The target is an HTH cro/C1-type domain-containing protein.

Target sequence: MWLTTEAFNVIVNRLKVYRAANGWTQQDLADRLGVTRQTIAAVENGKYSLSLKMAFDIAKAFGVQLQDVFQDADEKDK

Starting minibinder sequence: SSPESNEASRKLTGILNSIISQLKAFPKDAQKVAELRAELSRQVEIIKGAPLSKRQKISLLEKAAEIWDMIEDLEIANQ

In silico complex, binder last:
């Protein structure tokens, strides 16, 4: 049985960055992914269970690579 | 970063701060909130094309997303 309760343990995400670049509210992104606004808010705030499929769907929605949106904490933006 | 990118960053930060200040001053004015949403949309497109470093662009877009969240909350509250 596959359980994906936490695809990433210490993951920095840039959902806000890419969502803003597309001119999307949380609800707009939620609609595109078929989830609730609450789910998007939880992902952005690091309080969520993100499946690998959902992570790829997010990157696809933004038109970028998975690692552009979700990064290991060791990969600082410098 | 260059003097050009620093100047662009300061200018855009100031514009985003002005939007925040206006949202805080007129939170129940639905027409003003809608105008500021349109202004934010224009500023996001400017940020995307501006001569900014990657770090500056990320910082400004994060700030814009926070403003978007404020606008969405105000739009819901004003419905």
């Amino acid at each position: 049985m596959w359980l994906t309760t936490e695809a990433f343990n210490v993951i920095v995400n840039r959902l806000k960055v890419y969502r803003a670049a597309n001119g999307w509210t949380q609800q707009d992104l939620a609609d595109r992914l078929g989830v609730t606004r609450q789910t998007i808010a939880a992902v952005e705030n690091g309080k969520y269970s993100l499946s690998l499929k959902m992570a790829f769907d997010i990157a696809k929605a933004f038109g970028v690579q998975l690692q552009d949106v979700f990064q290991d904490a060791d990969e600082k933006d410098k | 970063s260059s003097p050009e990118s620093n100047e662009a960053s300061r200018k855009l930060t100031g514009i985003l701060n002005s939007i925040i200040s206006q949202l805080k001053a007129f939170p129940k004015d639905a027409q003003k909130v809608a105008e500021l949403r349109a202004e934010l949309s224009r500023q996001v497109e400017i940020i995307k094309g501006a001569p900014l470093s990657k770090r500056q662009k990320i910082s400004l877009l994060e700030k814009a997303a926070e403003i978007w969240d404020m606008i969405e909350d105000l739009e819901i509250a004003n419905q």

Every structure and binding outcome described here is a computer prediction, and none has been measured.

## Variant 1: K48Y/W68N/E72Q

Q: Would ordering K48Y/W68N/E72Q give me a better binder than the starting design?

A: No, it is predicted to be a far worse binder. In the starting design, binder K48 hydrogen-bonds to the backbone of target A21, and W68 lies against target G23 and T25. Binder E72 hydrogen-bonds to target T25 and the Q27 backbone and forms a salt bridge with target R37. The variant cannot be placed reliably on the target, and no single change can be blamed. The starting design remains the template, the best design so far, on which the next variant is built.

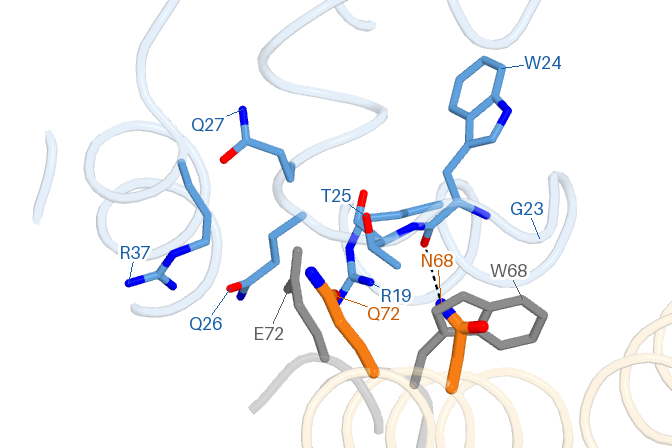
W68N and E72Q near target G23, T25, Q27 and R37, with old side chains gray, new ones orange and target residues blue. Here and below, any dashes link polar atoms that lie close in one sampled model; the discussion ignores those that don't recur across predictions.

## Variant 2: L61M

Q: Does the L61M variant bind the target more tightly than the template does?

A: No, it is predicted to bind about as tightly. L61, on the binder's third helix, rests on target V17. The longer methionine also reaches target A20 and A21, and binder I58 comes into contact with V17. The extra packing brings no clear benefit, so the template keeps leucine.

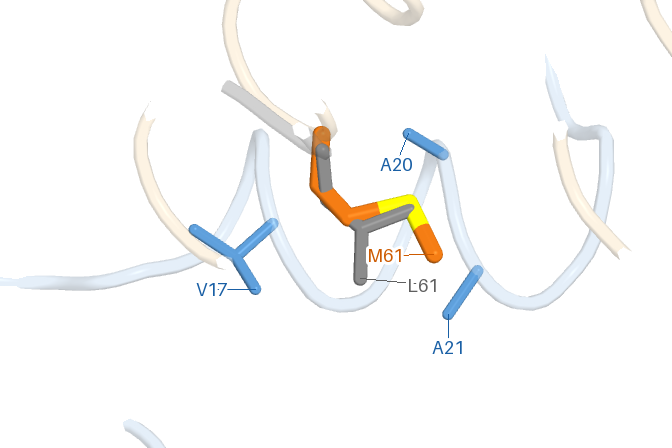
L61M beside target V17, A20 and A21.

## Variant 3: E66A

Q: Does E66A affect how the binder binds the target?

A: It seems to: predicted binding weakens. Binder E66, on helix 3, only grazes target K16, yet the alanine variant has no dependable docked position. A negative charge near that lysine may help even without close contact. The change is dropped.

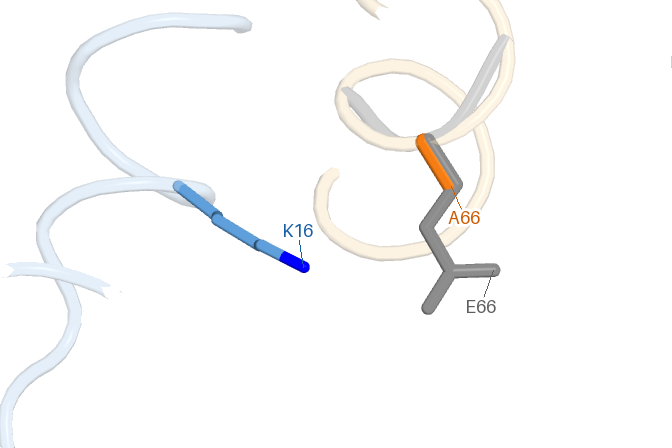
E66A near target K16, with the variant laid onto the template's pose.

## Variant 4: R55G

Q: Does R55G push the binder's affinity up or down?

A: Neither direction, according to the prediction. Binder R55, early in helix 3, just brushes target D77. Glycine makes no lasting contact, while binder I58 picks up packing against target R14. The arginine appears dispensable in this design, but removing it gains nothing and the template stands.

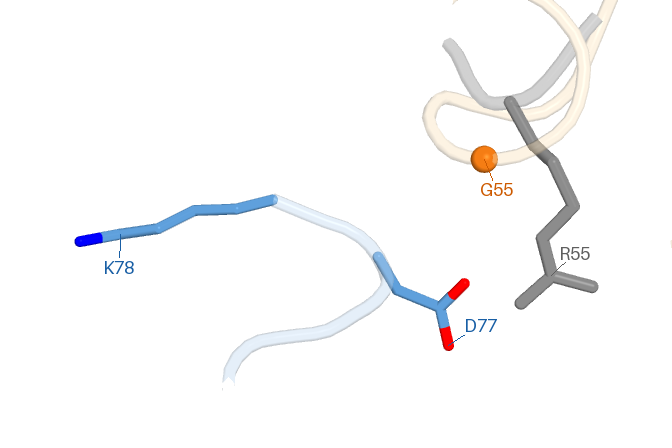
R55G near target D77 and K78.

## Variant 5: L61T

Q: How does predicted affinity change with L61T?

A: It falls. Binder L61 covers the hydrophobic target residue V17, and with threonine the modelled complex becomes uncertain. Threonine is shorter and carries a hydroxyl, which probably makes it a poor partner for a nonpolar patch. The template keeps L61.

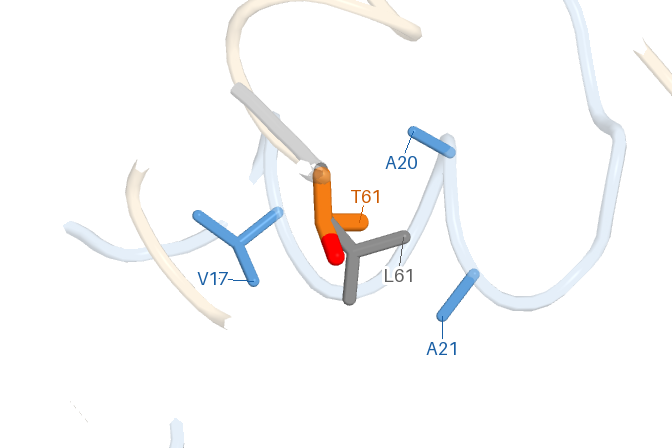
L61T beside target V17, A20 and A21.

## Variant 6: N17Y/L61M/E66D

Q: Would N17Y/L61M/E66D give me a better binder than I have now?

A: Yes, it is predicted to be a far better binder. Binder D66 forms a salt bridge with target K16, which the longer glutamate hardly touched, and M61 again spreads over target V17, A20 and A21. Binder position 17, on helix 1, has no persistent target contact as either residue.

Nearby, binder I58 gains contact with target V17, E62 shifts from target V17 to K16, and D69 adds a hydrogen bond to the backbone of target Q26. Binder K54 also no longer sits close to the like charge of target R14. Since L61M alone makes little difference, the new salt bridge is a plausible explanation, but E66D is not tested separately. All three changes enter the template.

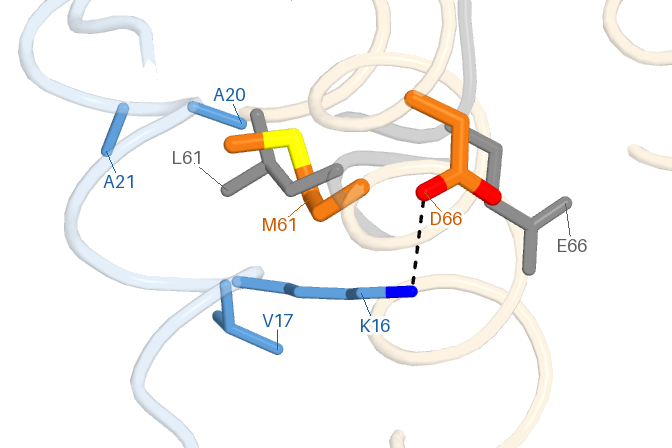
L61M and E66D with target K16, V17, A20 and A21.

## Variant 7: K54D/E62D/D69K

Q: Does K54D/E62D/D69K bind more tightly than the new template?

A: No, it is expected to bind far less tightly. In the template, binder K54 touches target K78, E62 leans on target K16, and D69 pairs with target R19 while hydrogen-bonding to the Q26 backbone. The variant has no trustworthy bound structure. D69K would put a positive charge beside R19, a likely source of repulsion, though the other changes may contribute. None is kept.

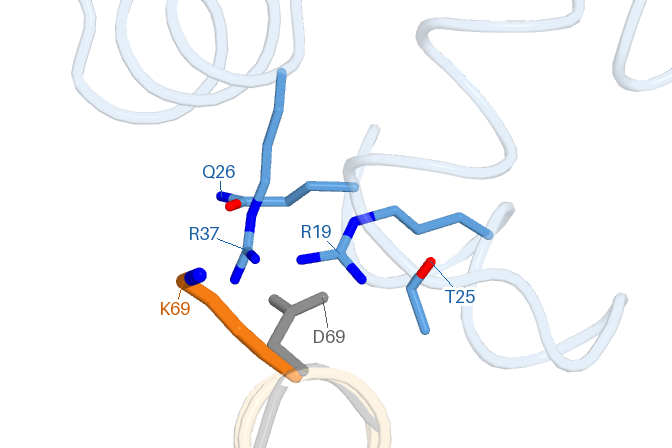
D69K near target R19, T25, Q26 and R37, with the variant laid onto the template's pose.

## Variant 8: K48L/A65Q/D73T

Q: Does K48L/A65Q/D73T have any effect on binding?

A: It seems to: modelled binding weakens sharply, and the binder's placement becomes unclear. Leucine cannot make the side-chain hydrogen bond from binder K48 to the backbone of target A21, and threonine cannot replace the salt bridge from D73 to target R37. Glutamine may also crowd the spot where binder A65 sits against target K16 and R19. Any of these could account for the loss, and the template is unchanged.

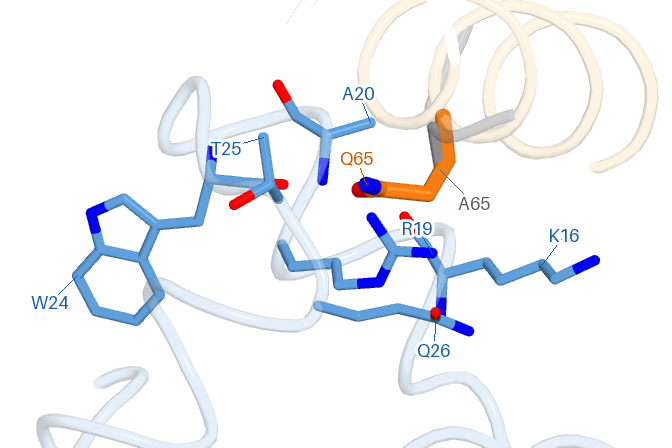
A65Q near target K16, R19 and A20, with the variant laid onto the template's pose.

## Variant 9: K54R/I58M/E72I

Q: Which way does K54R/I58M/E72I move affinity?

A: Down, and by a large predicted margin. In the template, binder K54 contacts target K78, I58 fits against target R14 and V17, and E72 hydrogen-bonds to target T25. The variant reshapes all these helix 3 sites and yields no convincing complex. Altered packing at 58 or the lost polar group at 72 might be responsible, but their effects cannot be separated. The changes are set aside.

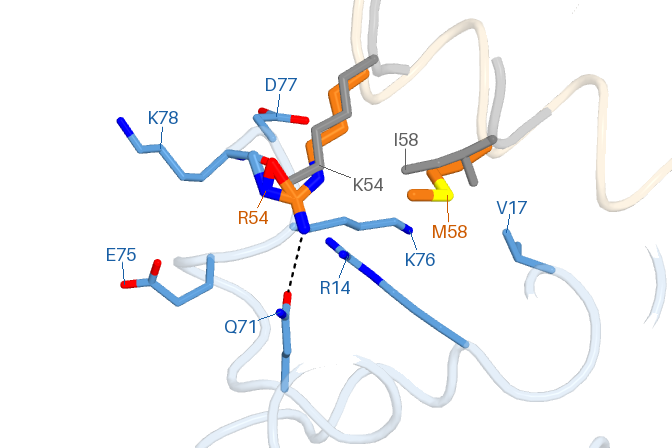
K54R and I58M near target R14, V17, Q71, D77 and K78.

## Variant 10: I58L

Q: What happens to predicted affinity with I58L?

A: It falls steeply. Binder I58 nestles against target R14 and V17, whereas the leucine variant cannot be docked with confidence. The two residues are equal in size and similarly hydrophobic but branch at different carbons, so this site appears sensitive to shape. Isoleucine stays.

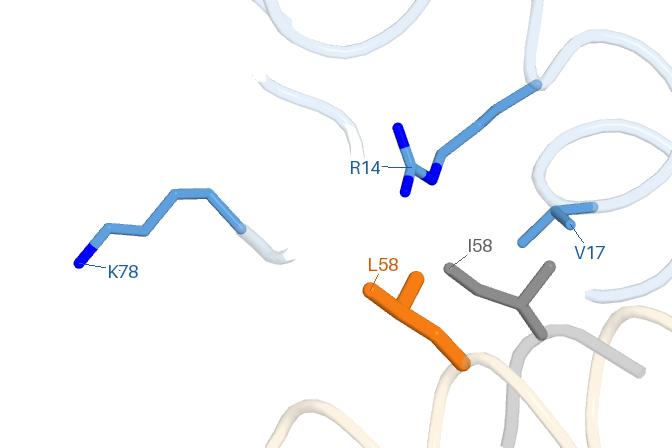
I58L with target R14, V17 and K78.

## Variant 11: V44I

Q: Would ordering V44I get me a better binder?

A: No, the prediction is a worse binder. V44, on the binder's second helix, skims target A20 and A21, and the larger isoleucine makes fuller contact with A20. These contacts do not explain the decline. The template keeps valine.

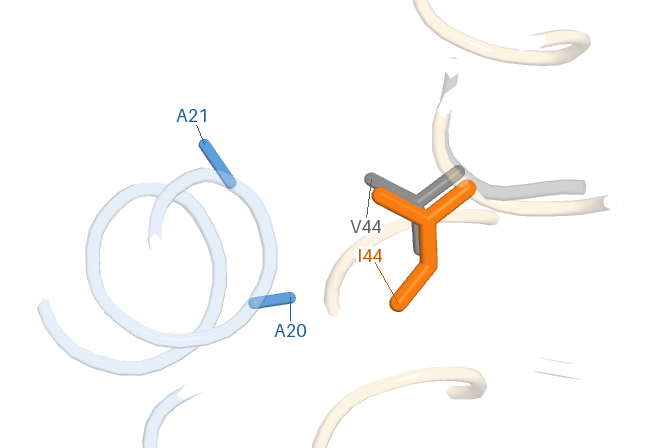
V44I beside target A20 and A21.

## Variant 12: W68Y

Q: Does the W68Y variant hold the target more tightly than the template does?

A: Yes, it is predicted to bind more tightly. At this helix 3 position, tyrosine lies against target A20, G23 and T25, just as tryptophan does. Glycine has no side chain, so the surface around G23 can accommodate a flat ring. The smaller ring may fit more comfortably, although the unchanged partners leave the reason open. Y68 joins the template.

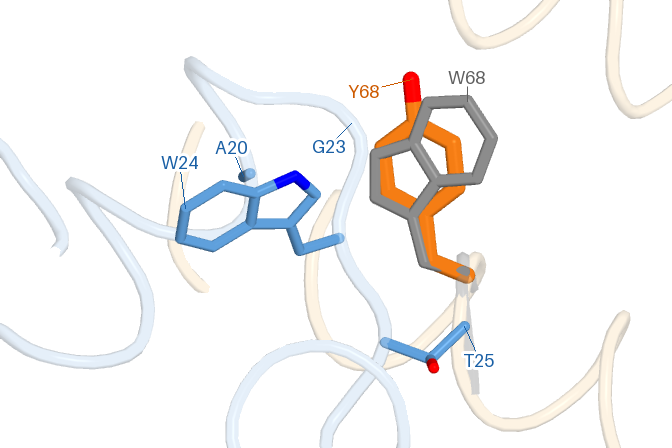
W68Y with target A20, G23, W24 and T25.

## Variant 13: M61P

Q: Does M61P alter how well the binder binds?

A: It doesn't appear to: predicted binding is about the same. Binder P61 keeps the contact with target V17 but gives up methionine's reach to A20 and A21. This tolerance is surprising, since proline usually disturbs a helix. Together with the leucine and threonine results, it suggests that nonpolar contact with V17 matters more than length. The template retains M61.

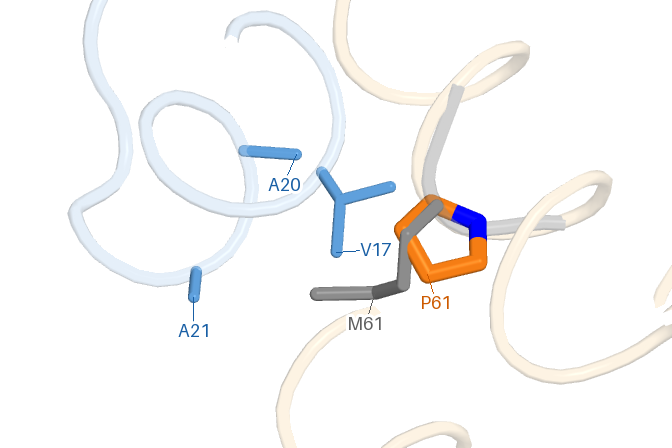
M61P beside target V17, A20 and A21.

## Variant 14: K54Y

Q: Does K54Y send affinity up or down?

A: Neither way, the prediction suggests. Binder K54, near the start of helix 3, hydrogen-bonds to the backbone of target K78. Tyrosine instead hydrogen-bonds to target Q71 and rests on D77. This looks like an even trade near the target's C-terminus, and K54 stays.

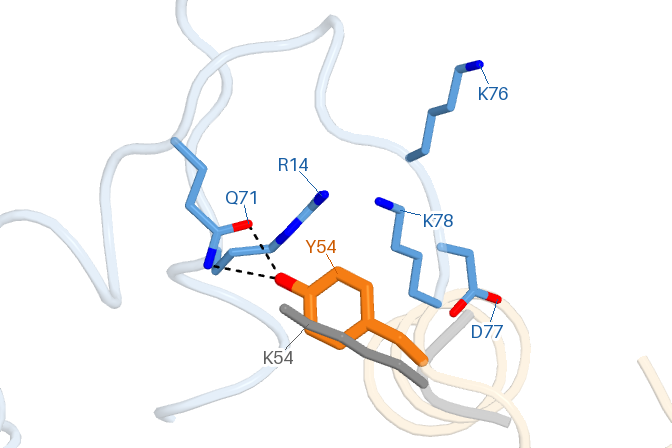
K54Y near target Q71, D77 and K78.

## Variant 15: E72Y

Q: How does predicted affinity respond to E72Y?

A: It rises. Binder E72, late in helix 3, hydrogen-bonds to target T25 but lies near the like charge of target D28, and its original salt bridge to R37 is absent in this template. Tyrosine loses the hydrogen bond and packs against target T25 and Q27. Relief of repulsion and the ring's broad surface probably outweigh that loss. Y72 is carried forward.

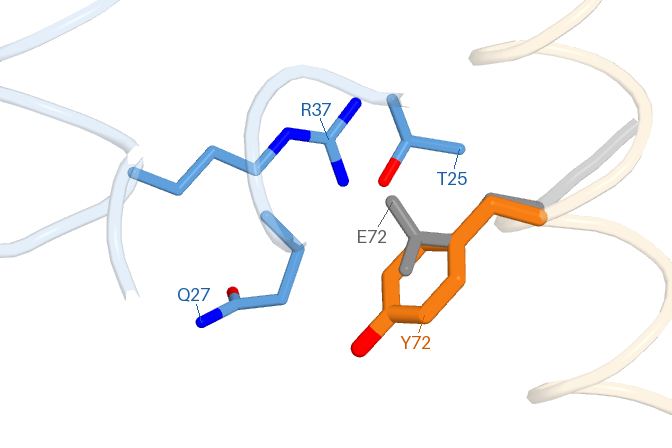
E72Y with target T25, Q27 and R37.

## Variant 16: S18G

Q: Would S18G give me a better binder than the template?

A: No, it is predicted to be about equivalent. Binder position 18 is on helix 1, and neither serine nor glycine keeps up a contact with the target. Glycine can destabilize a helix, but no cost to modelled binding shows here. Serine is retained.

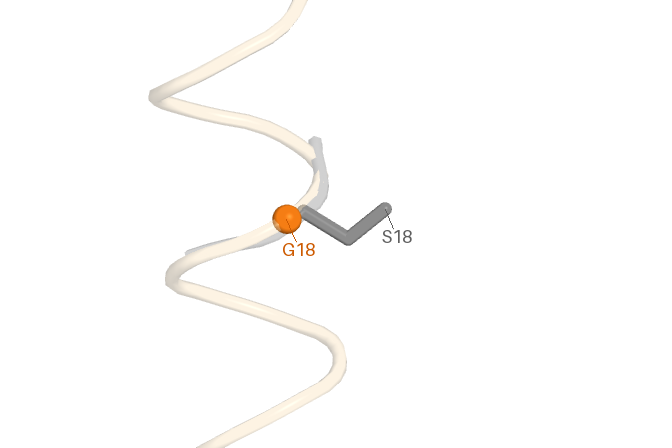
S18G, with no target residue close enough to be drawn.

## Variant 17: E62D

Q: Does the E62D variant bind more tightly than the template?

A: No, about as tightly in the prediction. Both acidic residues lie against target K16, so shortening this helix 3 side chain preserves its contact and its charge. This hints that the loss in variant 7 comes from K54D or D69K, although the template has since changed. E62 stays.

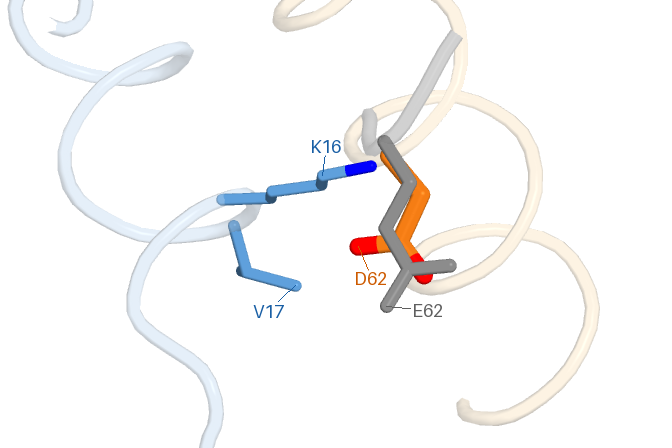
E62D beside target K16 and V17.

## Variant 18: R55H/A65V/Y68Q

Q: Does R55H/A65V/Y68Q make a difference to binding?

A: It seems to: predicted binding weakens greatly, and no reliable complex emerges. In the template, binder R55 forms a salt bridge with target D77, and Y68 covers target A20 and G23. Binder A65 touches target K16, with its backbone hydrogen-bonded to target R19. A mostly uncharged histidine, a bulkier valine and the loss of the aromatic ring at 68 could each play a part. None of the changes is kept.

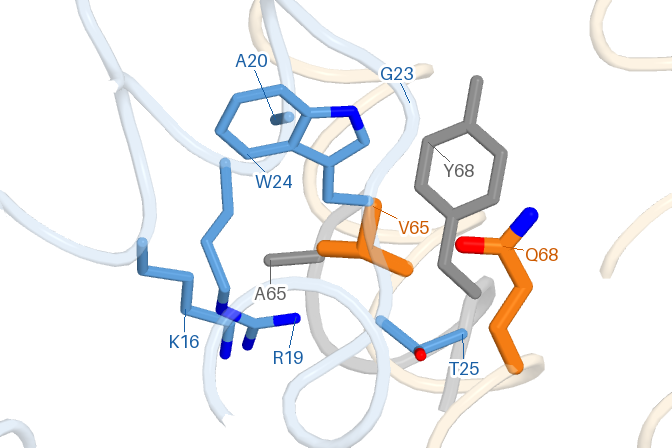
A65V and Y68Q near target K16, R19, A20 and G23.

## The best design

The best design carries N17Y/L61M/E66D/W68Y/E72Y and is predicted to bind far better than the starting design.

Final sequence: SSPESNEASRKLTGILYSIISQLKAFPKDAQKVAELRAELSRQVEIIKGAPLSKRQKISLMEKAADIYDMIYDLEIANQ

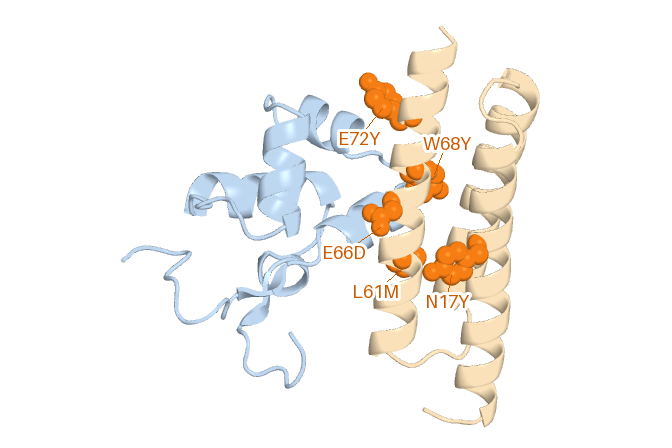
The final complex, with the target pale blue, the binder pale orange and the side chains that differ from the start as orange spheres.

## What this target wants from a binder

The predictions favor a binder whose third helix lays nonpolar side chains over target V17, A20 and A21, supported from helix 2 by K48. Binder position 58 strongly prefers isoleucine to leucine, while 61 accepts leucine, methionine or even proline. Further along, tyrosine is favored at 68, over target G23, and at 72, against target T25 and Q27.

Acidic side chains meet the target's positive charges: binder D66 pairs with target K16, D69 with R19 and D73 with R37. Of these positions, only 66 is probed by a single change. Binder positions 18, 54, 55 and 62 tolerate the single changes tried.

The predictions argue against leucine at 58, threonine at 61, alanine at 66 and isoleucine at 44. Replacing K48, enlarging A65, removing the ring at 68 and giving up the acids at 69 or 73 also look risky, though that evidence comes only from variants with several changes.